Minibinder mutants against UPF0297 protein Clos_1665

A lone tyrosine stood out in the binding site on Clos_1665, a UPF0297 protein from Alkaliphilus oremlandii. It lay near the target's C-terminus, on a mostly helical surface that mixed leucines and other nonpolar side chains with polar and charged ones. Every structure here was computed, and every verdict on binding came from assessing those modelled interfaces, not from measurement.

Target sequence: MTDNLNFTMKFDLDKDKEKKAREIIFTVYQSLEEKGYNPTNQFVGYILSGDPTYITSHNNARSLIRQIERDELLEELLKSYLNTK

Starting minibinder, 94 residues: SRVERLARDVRAFLERYDRNGDFRFRPGGGEEYELGEAAILIALAFYYLYVERERLRRSARRDEERLRRLERLHAEAEREFLRRIRAAEERARQ

In silico complex, binder last:
């Protein structure tokens, strides 16, 4: 740690990014289910190809998923999985 | 290295899933093991974290905290994917 003031600001930014990503994932997951998709299949297709059309436009889910990086999406999915083990 | 070989097998697994929609993993050209849908997510996490870690190492010293975080997550994903392979192998023996 190089500075206590920067340390506080850094923790706040990490919390905001984590919260945003989880909210987006939840909304996208629900939107995909509502449209009859298997959400895992659609997330896999999106991550592998980078093609956002895997994500329904329902509930603005396609616009929401574009707000997070694919590695941020994967990080949150993995953290969620490991926390339930 | 061992990690590089695993990453190649995982990439082939992901490509097969994308093409055929199946969950079968064939390490080293041997027998196939059915890993299930959750294993696809773990495989994706392992593969993309491996690639992103290597990209970050090459391009940005300033992101050392993020690199450290990615290295930890990559190691956790690797351990979990290997655990799932071993469990599937044990199931197939019964």
């Amino acid at each position: 740690m190089t500075d206590n003031l920067n340390f506080t600001m850094k923790f706040d930014l990490d919390k905001d990014k984590e919260k945003k990503a989880r909210e987006i994932i939840f909304t996208v997951y629900q939107s995909l289910e509502e449209k009859g998709y298997n959400p895992t299949n659609q997330f896999v297709g999106y991550i592998l190809s980078g093609d956002p059309t895997y994500i329904t436009s329902h509930n603005n889910a396609r616009s929401l998923i574009r707000q997070i990086e694919r590695d941020e999406l994967l990080e949150e999915l993995l953290k969620s999985y490991l926390n339930t083990k | 290295s061992r990690v590089e070989r695993l990453a190649r097998d995982v990439r082939a697994f992901l490509e097969r899933y994308d093409r055929n929609g199946d969950f079968r993993f064939r390490p080293g050209g041997g027998e196939e093991y059915e890993l299930g849908e959750a294993a696809i997510l773990i495989a994706l996490a392992f593969y993309y974290l491996y690639v992103e870690r290597e990209r970050l190492r090459r391009s940005a010293r300033r992101d050392e905290e993020r690199l450290r975080r990615l290295e930890r997550l990559h190691a956790e994903a690797e351990r979990e994917f290997l655990r799932r392979i071993r469990a599937a192998e044990e199931r197939a023996r019964q």

Each mutant was made from the best design so far, called the baseline, and compared with it. Residues belong to the binder unless marked as the target's.

The binder bearing L14->I, in helix 1, underperformed the baseline in the prediction. Neither version had a reliable placement on the target, so contacts could not explain the drop. Isoleucine branches close to the backbone and generally suits helices less well than leucine, which may have contributed.

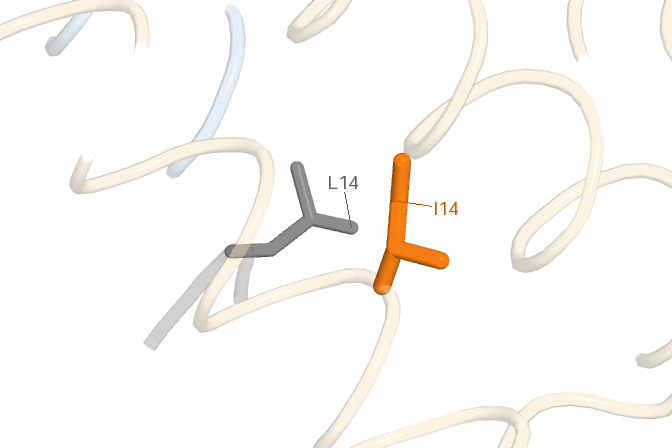
L14->I, with the old binder laid onto the new pose, the old side chain gray and the new one orange; target residues, blue in close-ups, were too distant to draw. Dashes in these pictures mark polar contacts in a single prediction; the discussion ignores those that don't recur across predictions.

F25->Y, in a loop, was expected to leave binding as it was. The mutation added a hydroxyl to the aromatic ring, but the binder's position stayed uncertain with either residue. F25 was retained.

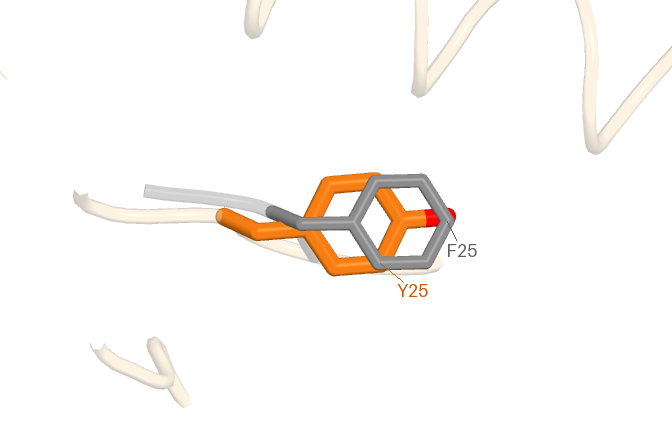
F25->Y, with no target residue near enough to draw.

As I read the prediction, V3->E was a loss for binding. It put a negative charge in place of a small nonpolar group near the start of helix 1. Neither binder docked convincingly, leaving the cause unknown.

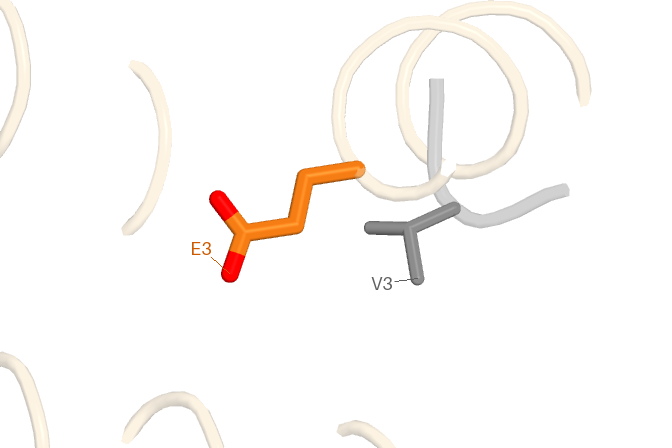
V3->E, with no target residue within drawing range.

The mutant carrying L44->A, in helix 2, was predicted to do worse than the baseline. Alanine removed most of a bulky nonpolar side chain, but without a trustworthy complex for either version, the loss could not be traced to a contact.

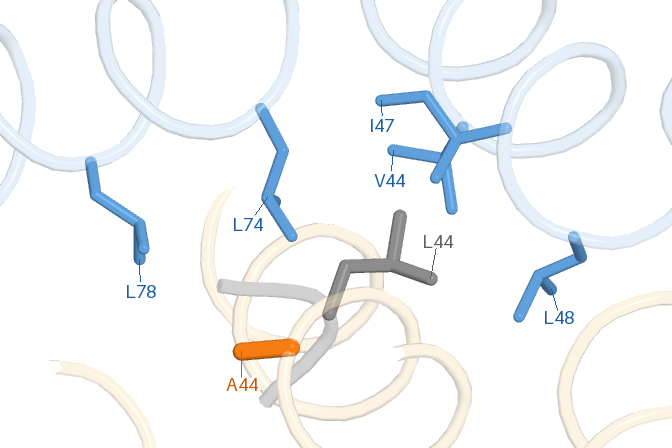
L44->A beside target V44, I47, L48, L74 and L78.

I42->L, also in helix 2, was expected to make little difference to binding. The swap preserved size and hydrophobicity while moving the branch point. Docking remained unresolved, and the starting design was still the baseline.

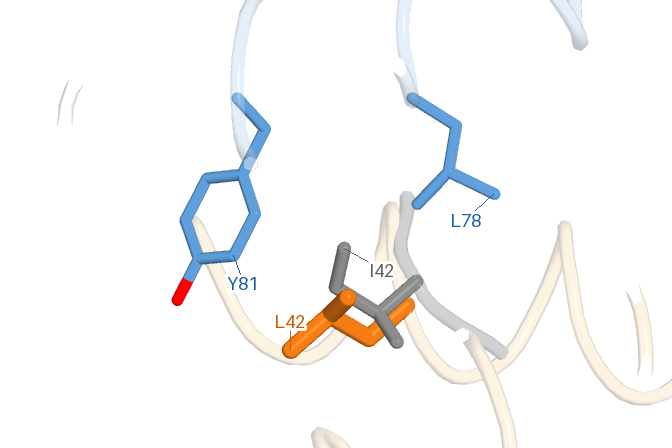
I42->L beside target L78 and Y81.

To my eye, R69->F in helix 3 was a predicted setback for binding. A flexible, positively charged side chain became a neutral aromatic one. Losing the charge may have mattered, though neither model placed the binder firmly enough to tell.

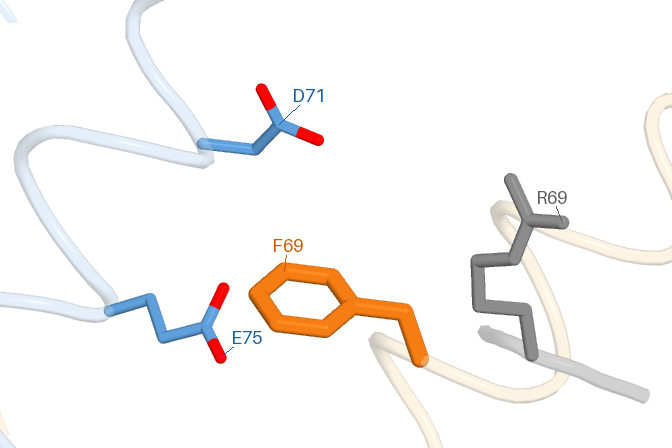
R69->F beside target D71 and E75, with the old binder laid onto the new pose.

The binder bearing D18->A outperformed the baseline in the prediction and took its place. With aspartate at this helix 1 position there had been no dependable binding mode. With alanine one emerged, in which the backbone of A18 hydrogen-bonded to target N41. Since that bond needed no particular side chain, the benefit plausibly came from removing a carboxylate that was costly to bring against the target, letting helix 1 approach.

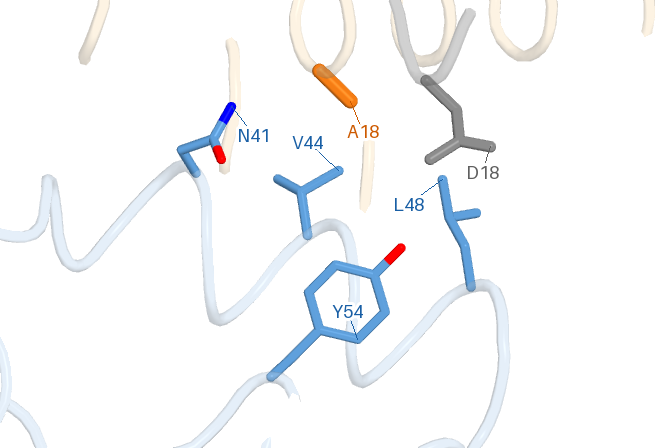
D18->A beside target N41, V44, L48 and Y54.

E37->P was expected to leave binding unchanged and was not kept. In helix 2, E37 had hydrogen-bonded to target N38, whereas proline found no lasting partner. Y17 also lost its packing against target T40 and V44, and Y47 lost touch with target L48. Meanwhile R84 settled against target Y81, and E65 came near the like charge of target D14. The even result suggested that the bond to target N38 was dispensable.

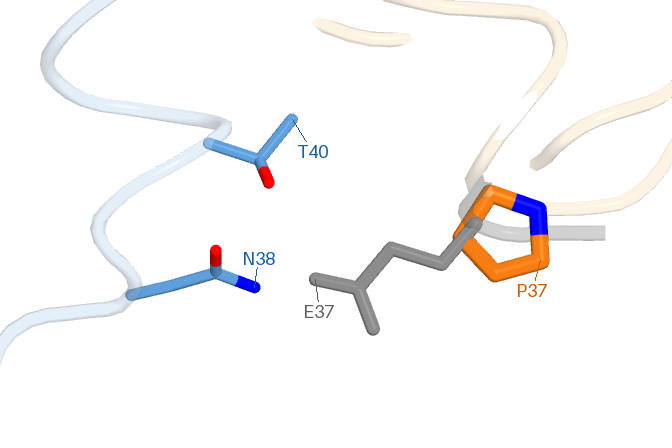
E37->P beside target N38 and T40.

By my reading, L41->T was a loss for modelled binding. L41 had rested against target T40 from helix 2, and with threonine the whole binder lost its well-defined placement. A shorter, more polar, beta-branched residue probably filled this space poorly and may also have unsettled the helix. Leucine stayed.

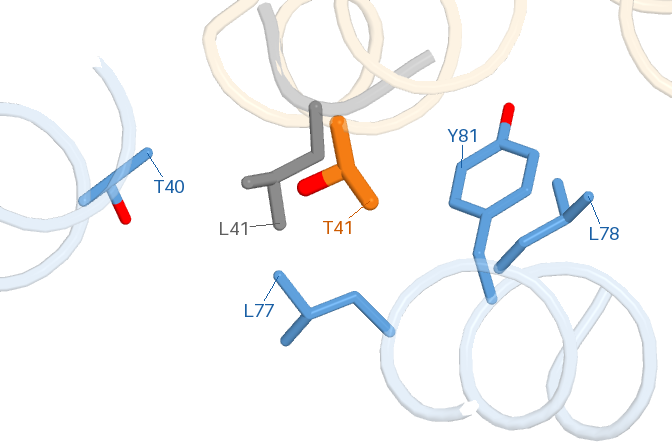
L41->T beside target T40, L77, L78 and Y81.

The mutant carrying I42->L, now alongside A18, was predicted to perform like the baseline. Both isomers leaned on target Y81, suggesting that its ring accepted either nonpolar shape. Elsewhere, hydrogen bonds formed from Y17 to target N41 and from Y48 to the backbone of target I47, and I40 shifted from target T40 to V44. In exchange, Y48 stopped packing against target R70, and R66 lost its salt bridge to target D71. I42 was retained.

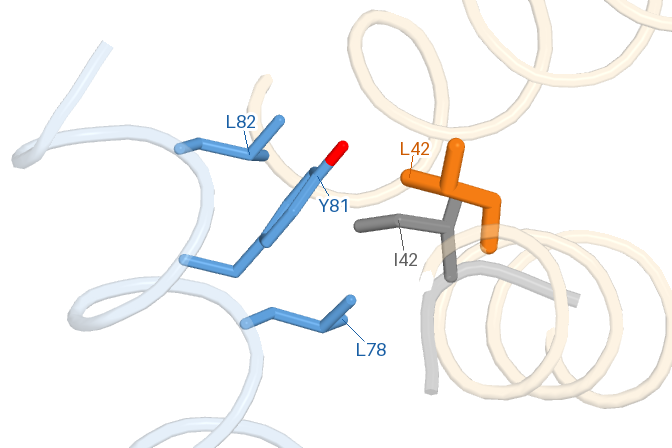
I42->L beside target L78, Y81 and L82.

R84->E, in helix 3, was expected to improve binding greatly and was carried forward. Both arginine and glutamate hydrogen-bonded to target Y81, so the charge reversed while the partner stayed the same. Y48 gained a hydrogen bond to target R70, and A45 lost contact with target L78. A carboxylate is a good acceptor for a tyrosine hydroxyl, and it may also have eased repulsion within this arginine-rich helix. The contacts alone did not account for so large a gain.

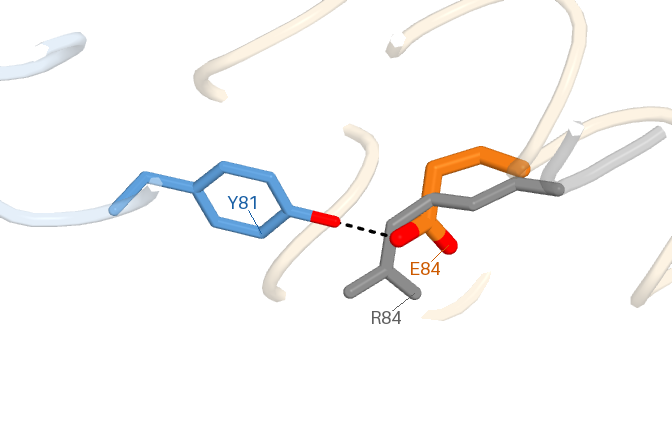
R84->E beside target Y81.

The way I saw it, L44->A on this baseline was a slight gain for predicted binding, and it was kept. Leucine had touched target V44, I47, L48 and L74, while alanine reached only target V44 and I47. New packing appeared between E37 and target T40, L49 and target L74, and R69 and target D71. Helix 1 gave up the contacts of L14 with target V44 and Y17 with target T40, along with the A18 backbone bond to target N41.

The smaller residue may have let helix 2 sit differently. The same mutation had ranked worse in the starting design, so any benefit apparently depended on a background containing A18, E84 or both.

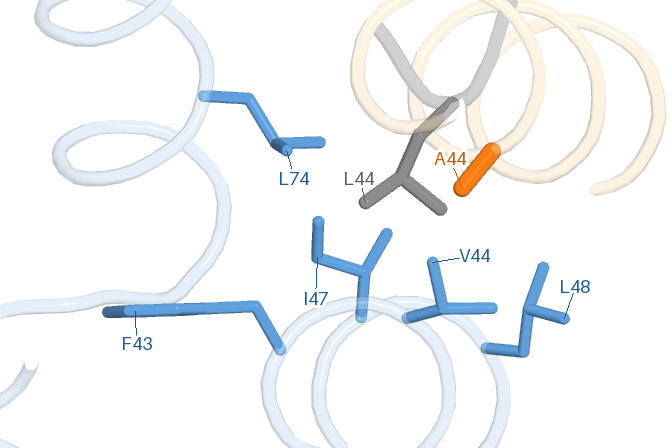
L44->A beside target F43, V44, I47, L48 and L74.

The binder bearing L49->F, in helix 2, was predicted to outperform the baseline and replaced it. Leucine had touched only target L74, whereas phenylalanine also lay against target D71. Its broad ring probably covered this border between nonpolar and charged surface more fully. L14 regained target V44, and Y17 regained target T40 and bonded through its backbone to target N41. Packing was lost between A44 and target V44, R69 and target D71, and A77 and target L78.

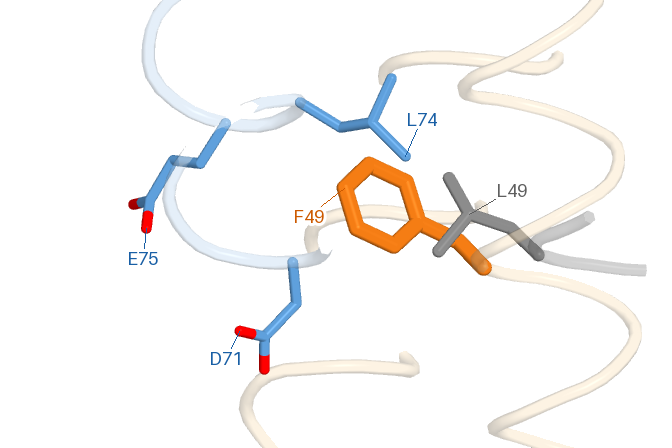
L49->F beside target D71, L74 and E75.

N20->T was expected to leave binding much as it was. Neither residue at this helix 1 position made a persistent contact with the target, which likely explained the indifference. Y48 picked up a hydrogen bond to target D71 as F49 lost contact with that residue. The baseline kept N20.

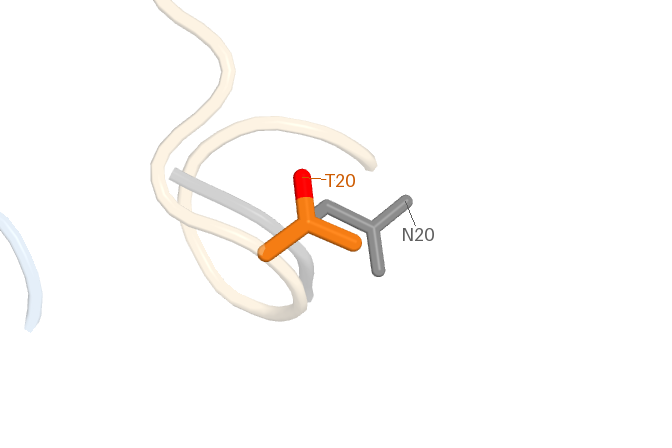
N20->T, with no target residue close enough to draw.

As I read the model, Y17->F in helix 1 was a non-event for binding, and it was not adopted. Both rings lay against target T40, N41 and V44, and the bond from the binder's backbone to target N41 survived. Removing the hydroxyl cost the hydrogen bond to the backbone of target N41, and A38 also lost contact with target Y81. The ring therefore seemed to matter more than its hydroxyl.

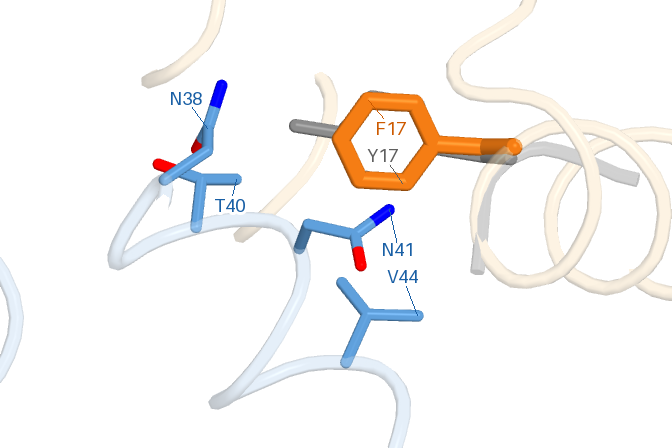
Y17->F beside target N38, T40, N41 and V44.

The best design combined D18->A, R84->E, L44->A and L49->F. It ranked far above the start in predicted binding, and its interface was modelled with confidence.

Final sequence: SRVERLARDVRAFLERYARNGDFRFRPGGGEEYELGEAAILIAAAFYYFYVERERLRRSARRDEERLRRLERLHAEAEREFLREIRAAEERARQ

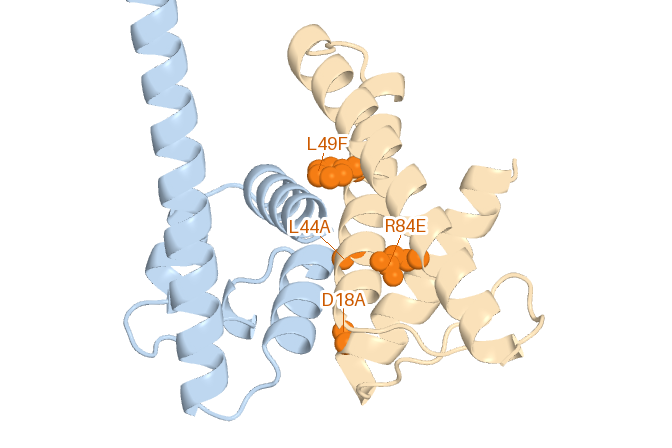
The final complex, with the target pale blue, the binder pale orange and the side chains that differ from the start as orange spheres.

Overall, the predictions favored a nonpolar binding face with polar partners at its edges. In helix 1, that meant leucine at 14 against target V44 and L48, an aromatic ring at 17, and alanine rather than aspartate at 18, beside target N41. In helix 2, it meant leucine at 41 on target T40, isoleucine or leucine at 42 on target Y81, and phenylalanine at 49 across target D71 and L74. Y47 and Y48, though never varied, extended this face over target I47, L48 and R70. Alanine at 44 was mildly preferred, but only in the already improved binder.

In helix 3, the predictions strongly favored glutamate over arginine at 84, facing target Y81. The final model also paired R66 with target D71 and R69 with target D71 and E75, while E76 and E80 lay against target L78 and L82. The models tolerated the changes tried at 20, 25 and 37, but argued against threonine at 41 and, on the weaker evidence of poorly docked binders, against glutamate at 3, isoleucine at 14 and phenylalanine at 69.